Here is the target, an SCP2 domain-containing protein from Anaeromyxobacter: MSTASYEALKKFFETSAAARKATRPLHDAAEVALQLDGGPAHFKVEGGKAQVHEGPAVNPDFTLHLPDGAVKRITSLPSDDVGEFGVEFFKLVLEKDPALKARVKIDAPTGQLLSHGYLSVLAQGGMKVTWWLLKNGVKNPKAAIDRLRHG

And here is the 65-residue minibinder we start from: SAKDLEDMSKKELREYSDDAVDAYEDLVEELGDDEDGKEIISEAFFLVIFIDIGVEELIREKDEQ

Folding the sequences together gives this model.
Amino acid sequence: MSTASYEALKKFFETSAAARKATRPLHDAAEVALQLDGGPAHFKVEGGKAQVHEGPAVNPDFTLHLPDGAVKRITSLPSDDVGEFGVEFFKLVLEKDPALKARVKIDAPTGQLLSHGYLSVLAQGGMKVTWWLLKNGVKNPKAAIDRLRHG
Amino acid sequence: SAKDLEDMSKKELREYSDDAVDAYEDLVEELGDDEDGKEIISEAFFLVIFIDIGVEELIREKDEQ
Repeated sequence: MSTASYEALKKFFETSAAARKATRPLHDAAEVALQLDGGPAHFKVEGGKAQVHEGPAVNPDFTLHLPDGAVKRITSLPSDDVGEFGVEFFKLVLEKDPALKARVKIDAPTGQLLSHGYLSVLAQGGMKVTWWLLKNGVKNPKAAIDRLRHG
Repeated sequence: SAKDLEDMSKKELREYSDDAVDAYEDLVEELGDDEDGKEIISEAFFLVIFIDIGVEELIREKDEQ
């Protein structure tokens, strides 16, 4: 079960400055399912701190599907800026190569996401994702949404 | 030539965000009952939230000038 990707994500969420900063607003009940190439893992908040463990989530807010290539790109990004991680994540969502393609599924109602603090997490990203879209020639937001359909 | 972010008016930024929400709603209407569509809808939801946050930040910067 323990794989390089699992260990890298565990180290990233438990020790990186970006992860500590991003996850600070999260409620103790916040939980994210991590579907990795090596098997299920999950993120949760314990004692106010982000933790990653092996095994499926019990009550996930959402699910991240992260192949080994996506994990490497996220955990190797030389940045402490939540917005740069947001950009990297959406680059991976738009990837065509299944060895790199990230996917997301929301599991909980919107009200639960809000009460668990995810809006505050995303707000730390600022305008970086919007800036990236505009710089990459996505002048029409419909086109941005349409790129998600089949990458 | 492409319009620079600094050149977009507050109205244009709001329209960008509103158009993203409209596209998201159209996507939900098209794919909402499809199991294969749930991930696409979820990804679009997060993208729209990031766009709204970024647009609001850019609007605040213009108000501070």

The site is largely hydrophobic. The binder's second helix lies across target F90, L122, M127 and L133 and hydrogen-bonds to a strand at V104 and I106. Its first helix covers target P141 and I145, while target R103 and R149 offer positive charges at the rim. Nothing here is measured: every structure and every effect on binding is a computed prediction.

Each mutant is built on the best design so far, which we call the baseline. All substitutions are in the binder.

## Mutant 1

We begin with A2M, L5Y, E43Q and L58M, and predicted binding is stronger. M2 reaches target W131, which alanine did not steadily touch, while Y5 keeps W131 and gives up L134. The flexible M58 extends beyond leucine's contact with target M127 to T130, W131 and L134.

Q43 keeps glutamate's hydrogen bond to the target V104 backbone and its place beside V93 and L148, where a neutral amide is plausibly easier to bury than a charge. We cannot divide the credit, and all four substitutions enter the baseline.

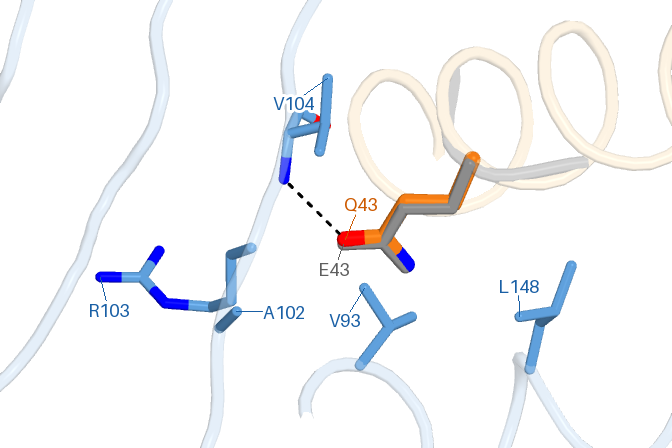
E43Q beside target V93, V104 and L148, with the old side chain gray, the new one orange and target residues blue. In every panel, a dashed line is a polar contact in that particular model; the description keeps to bonds found in a majority of the models.

## Mutant 2

With D19T, F46Y and M58R, predicted binding is far weaker. The model cannot place the binder reliably, so we have only the old contacts to reason from. D19 lay against target P141, F46 among F62, V104, I106 and L122, and M58 across the M127 patch. Adding a hydroxyl and a charge to those last two, mostly nonpolar, surfaces may be costly. The baseline stays.

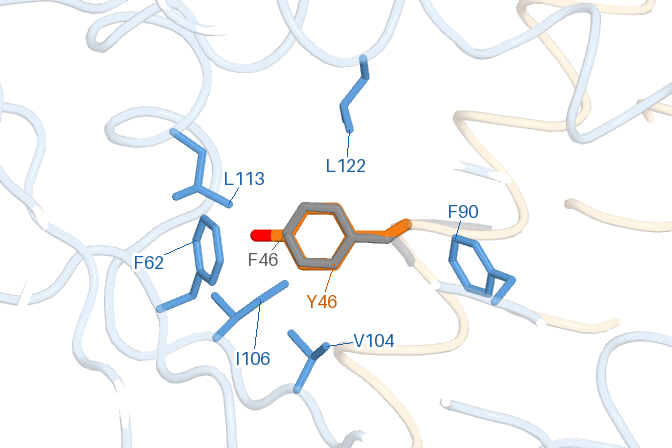
F46Y laid onto the earlier pose, near target F62, F90, V104 and I106.

## Mutant 3

S1A, E39P, I51G and G54K together make the binder far less likely to bind, by the model. No dependable complex emerges. Proline removes E39's salt bridge to target R103, glycine removes I51's contact with L133, and both tend to destabilize a helix. Lysine may also crowd target G126, M127 and T130, which G54 only grazed.

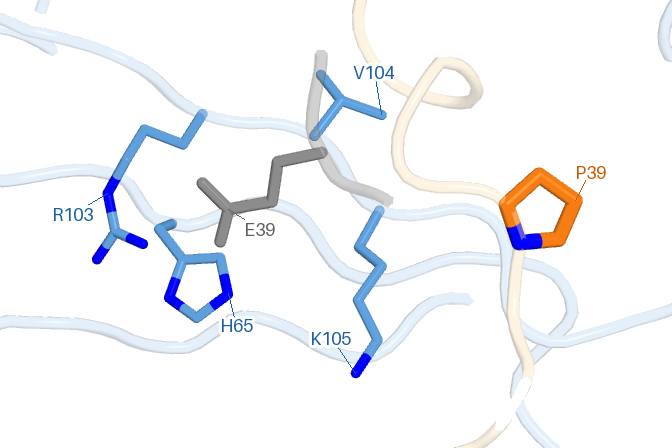
E39P laid onto the earlier pose, near target R103, V104 and K105.

## Mutant 4

Next come Y5F, Y24F and F45L, which are predicted to weaken binding. F5 actually adds target M127 and L134 to its W131 contact, and F24 brushes I145. Against that, binder M58 loses target L134, and the smaller L45 holds I106 but no longer reaches T110. This exchange of contacts does not clearly explain the decline, and we keep the baseline.

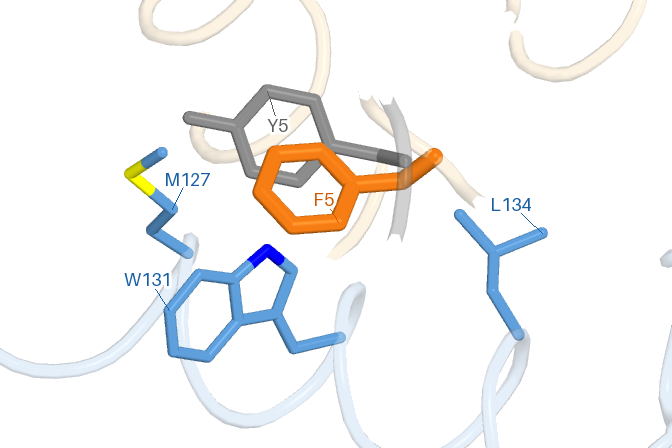
Y5F beside target M127, W131 and L134.

## Mutant 5

Combine A20H, F45W and F46R, and predicted binding is much weaker. The binder's placement becomes uncertain. Histidine adds bulk where A20 sat against target P141, and tryptophan enlarges the ring that met I106 and T110. Arginine brings a charge to the hydrophobic pocket of F46, a likely penalty, though not one we can isolate.

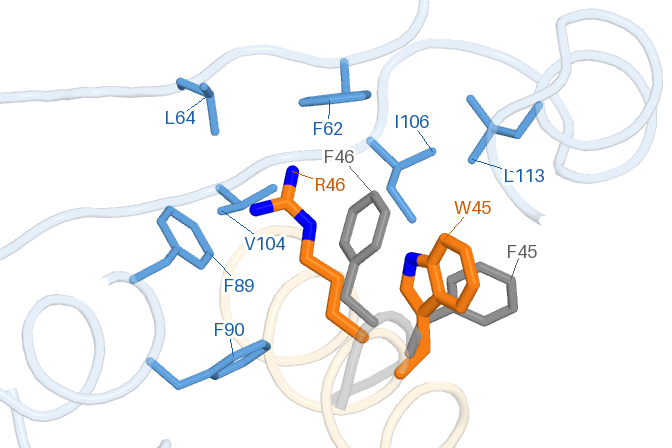
F46R and F45W laid onto the earlier pose, near target F62, F90, V104 and I106.

## Mutant 6

The set S1D, K38I, S42T and F46N is predicted to weaken binding sharply. There is no trustworthy pose to inspect. Binder K38 and S42 lay along target K105, with S42 hydrogen-bonding to the I106 backbone. Threonine keeps that hydroxyl but adds a methyl group in close quarters. Asparagine, small and polar, seems a poor replacement for the ring at 46.

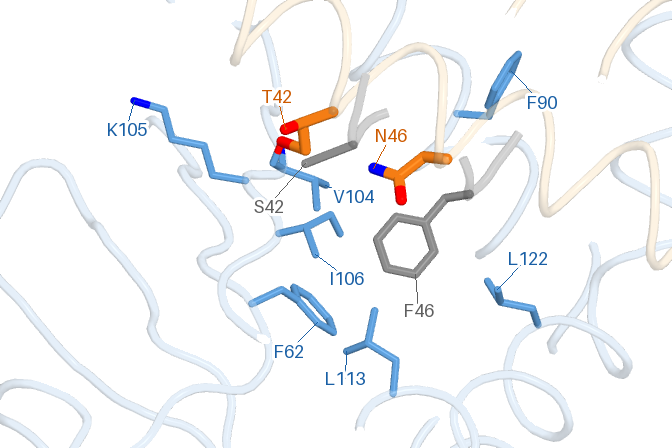
S42T and F46N near target F62, V104, K105 and I106.

## Mutant 7

For I40E, I49S and E57Q, predicted binding is stronger. Isoleucine at 40 simply rested against target R149, whereas glutamate also forms a salt bridge. Q57 keeps its contact with target M127 and adds hydrogen bonds to the backbone of A123 and M127. That makes chemical sense, since an amide can donate to backbone carbonyls and a carboxylate cannot.

S49 still touches target L122, although binder F46 loses it. Binder L47 gains target L133 and L148, and V48 gains I145. The three substitutions go forward together as the baseline.

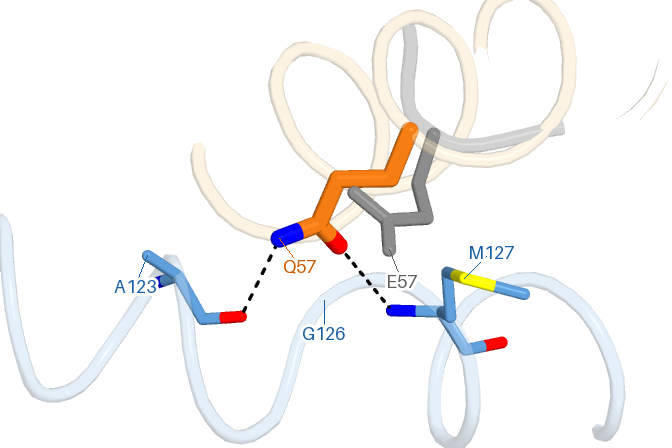
E57Q beside target A123, G126 and M127.

## Mutant 8

Now take A23V, F45I and M58I: predicted binding is far weaker. V23 adds target I145 to its K142 contact, but I45 loses T110 and only skims I106. I58 keeps target M127 and W131 while losing T130 and L134, and binder F46 shifts from I106 toward F90. All three new side chains branch at the beta carbon, which helices tolerate less well, so both shape and lost reach may matter.

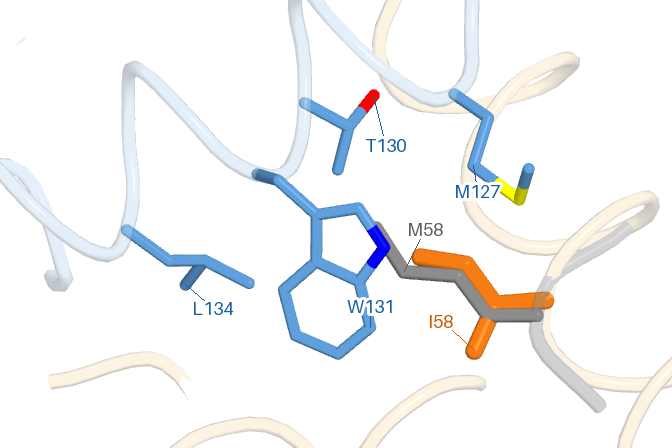
M58I beside target M127, T130, W131 and L134.

## Mutant 9

By the model, a binder carrying Y24E, E39A, F46Y and L47A is much less likely to bind. It finds no reliable position on the target. A39 cannot pair with target R103, and A47 is probably too short to span F90, L133, A144 and L148 as leucine did. Tyrosine again brings a hydroxyl to position 46, and again other substitutions obscure its share.

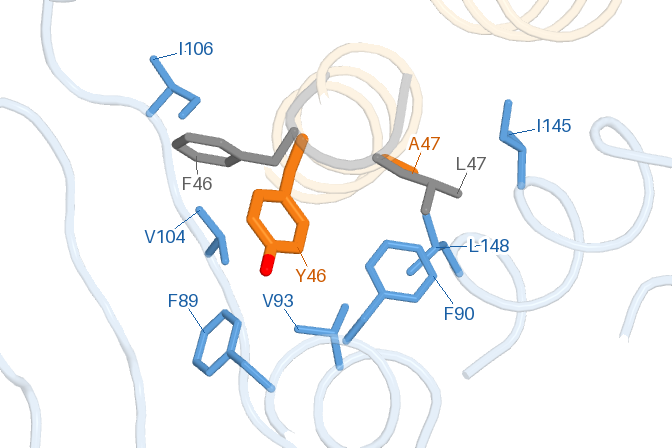
F46Y and L47A near target F90, V104, I106 and L148.

## Mutant 10

A23I, L47M and Q57S are predicted to weaken binding. I23 spreads from target K142 onto P141 and I145, and M47 keeps leucine's partners and adds I145. Yet binder A44 and V48 lose I145, so that surface largely just changes hands. The short S57 still touches target M127 but loses the backbone hydrogen bonds, which may contribute. The baseline remains mutant 7.

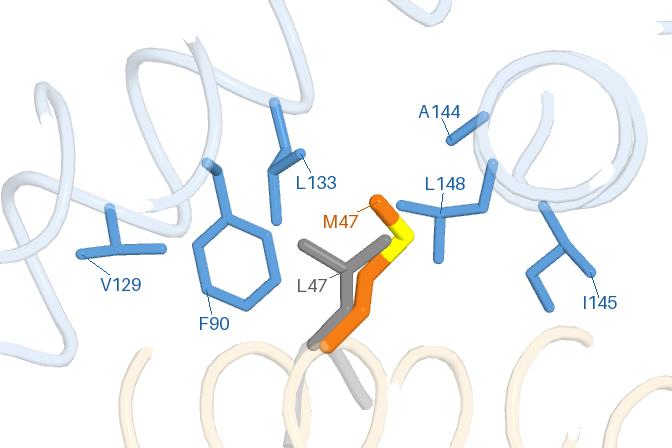
M47, from the L47M substitution, among target F90, L133, A144, I145 and L148.

## Mutant 11

With E39D, E40D and L47Y, the model makes binding far less likely. The shorter aspartates preserve the salt bridges to target R103 and R149, so charge pairing alone is not enough. Y47 gains target I145 but loses F90, while binder F46 picks up F89 and F90 and Q43 loses V93. The larger, more polar ring may be disturbing the center of the interface.

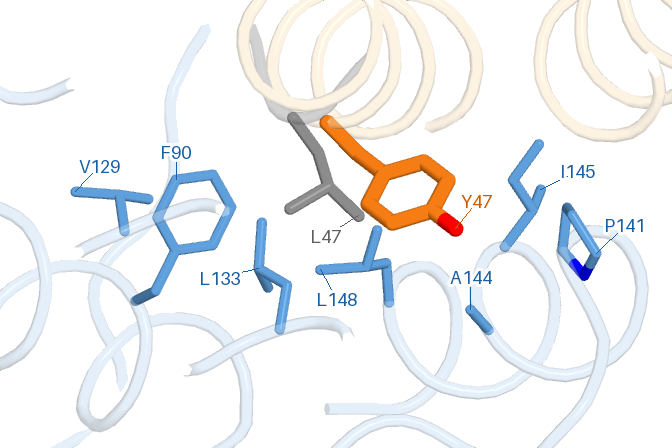
L47Y near target F90, L133, A144, I145 and L148.

## Mutant 12

Predicted binding under Y24D, F45V, L47I and Q57M is much weaker. Position 24 still only grazes target I145. V45 loses target T110, and I47, leucine's isomer, loses A144. M57 touches target A123 and M127 but cannot make glutamine's hydrogen bonds. Several modest losses may be adding up, together with two more beta-branched residues in the helix.

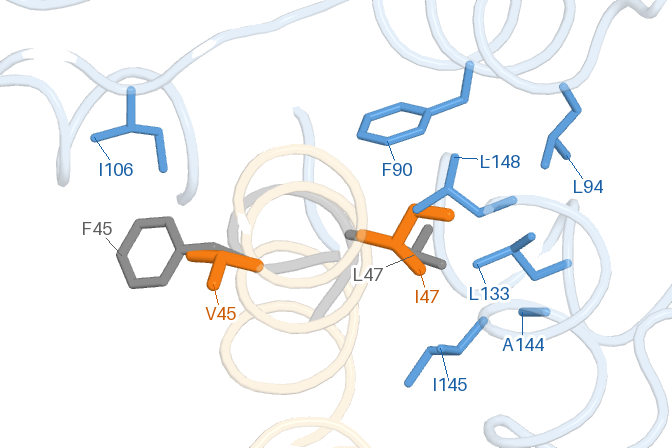
L47I and F45V near target F90, I106, L133, A144 and L148.

## Mutant 13

Y16T, E39I, Q43F and V55L leave predicted binding far weaker. The model offers no convincing arrangement of the pair. Threonine has much less reach than Y16, which covered target L134 and P141. I39 cannot form the salt bridge to target R103, and the ring of F43 cannot hydrogen-bond to V104 as an amide can. This edge of the site appears to need polar partners.

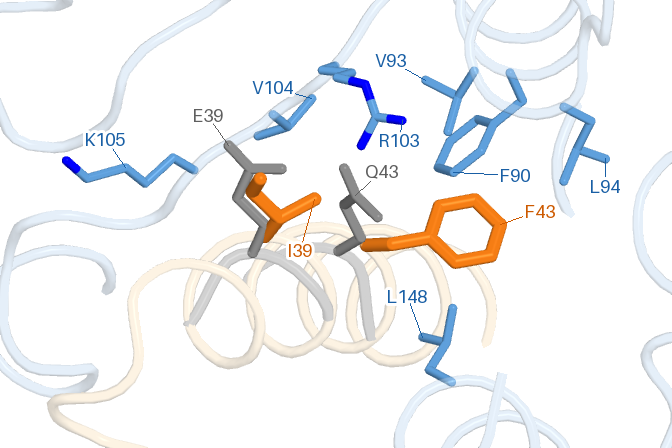
Q43F and E39I near target V93, R103, V104 and K105.

## Mutant 14

Here the substitutions are A20Y, F50K and G54F, and they are predicted to weaken binding greatly. The pose is too uncertain to read. Lysine puts a charge where F50 covered target F90, L122, G125, G126 and V129. The other two put large rings where tiny residues faced target P141 and the stretch around G126, so crowding is also plausible.

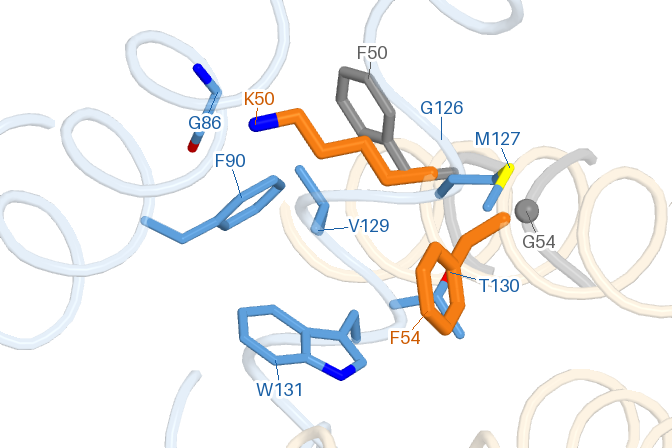
F50K and G54F laid onto the earlier pose, near target F90, G126, V129 and T130.

## Mutant 15

With D4G, F45L and F46I, predicted binding is essentially unchanged. I46 keeps target V104 and I106 and trades F62 for F90. Unlike the polar replacements, it suggests that this pocket needs hydrophobic character more than a ring.

L45 loses target T110, G4 still grazes W131, and binder E40 loses its salt bridge to R149. Those lost contacts seem dispensable here, which cautions against blaming F45L alone for mutant 4. With no gain, the baseline stays.

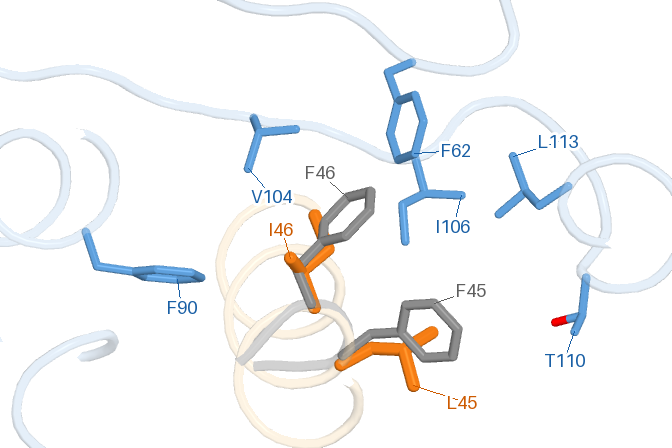
F46I and F45L near target F62, F90, V104, I106 and T110.

## Mutant 16

E30Y, F46H and M58R make binding much less likely, by the model. No clear binding position is found. Y30 gives up the charge that paired with target R149, histidine brings polar nitrogens toward F62, V104 and I106, and arginine again replaces methionine beside W131. The ring of H46 does not rescue this combination.

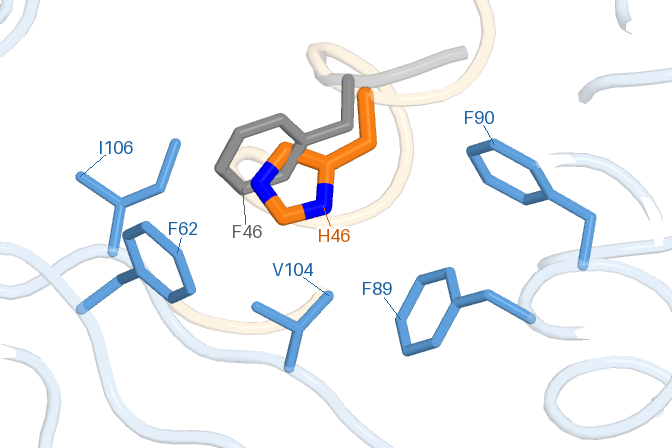
F46H laid onto the earlier pose, near target F62, F90, V104 and I106.

## Mutant 17

For E35M, E40S and F50V, predicted binding is stronger. E35 only brushed target K105, and M35 has no steady partner. S40 exchanges the R149 salt bridge for hydrogen bonds to the backbone of target L148 and H150.

V50 gives up target L122, G125 and G126 but keeps F90, V129 and the backbone hydrogen bond to T130. Binder A23 gains target I145, S42 gains V104 and Q43 gains R103, while S49 and I53 lose L122. Smaller side chains may let the helix settle differently, though no substitution is isolated. All three are kept.

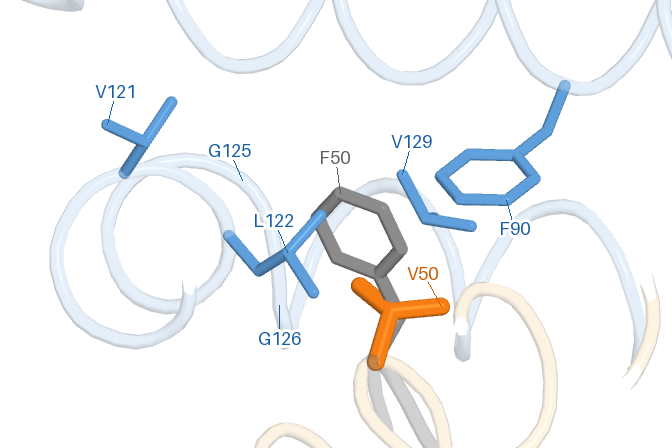
F50V near target F90, L122, G125, G126 and V129.

## What this target wants

Mutant 17 is the best design overall, with a confidently modelled interface and predicted binding far stronger than at the start. It carries A2M, L5Y, E35M, I40S, E43Q, I49S, F50V, E57Q and L58M: SMKDYEDMSKKELREYSDDAVDAYEDLVEELGDDMDGKESISQAFFLVSVIDIGVEQMIREKDEQ

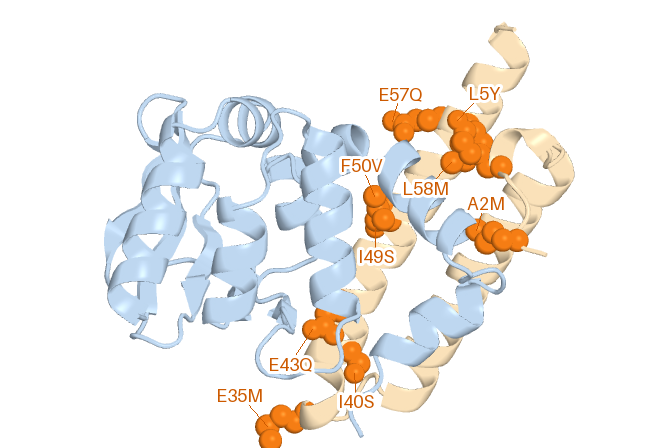
The final complex, with the target pale blue, the binder pale orange and side chains that differ from the start as orange spheres.

Because substitutions always come in groups, these lessons are inferences. The predictions favor a hydrophobic center at binder positions 46, 47 and 50, around target F90. That means phenylalanine or isoleucine at 46, leucine at 47, and a nonpolar residue at 50, where valine is enough. Beside this center, they favor M58 along target M127 and W131, F45 or possibly leucine against I106, and Y16 over L134 and P141.

Around the edges, they favor neutral hydrogen-bond partners for the target backbone: serine at binder 40 and 42, and glutamine at 43 and 57. Binder E30 and E39 supply salt bridges to target R149 and R103.

They disfavor polar or charged groups at binder 46, charge at 50 or 58, bulk at 20 and 54, and proline or new glycine within the second helix. Extra contacts alone do not assure stronger predicted binding; what the model favors is a snug nonpolar center with well-placed hydrogen bonds around it.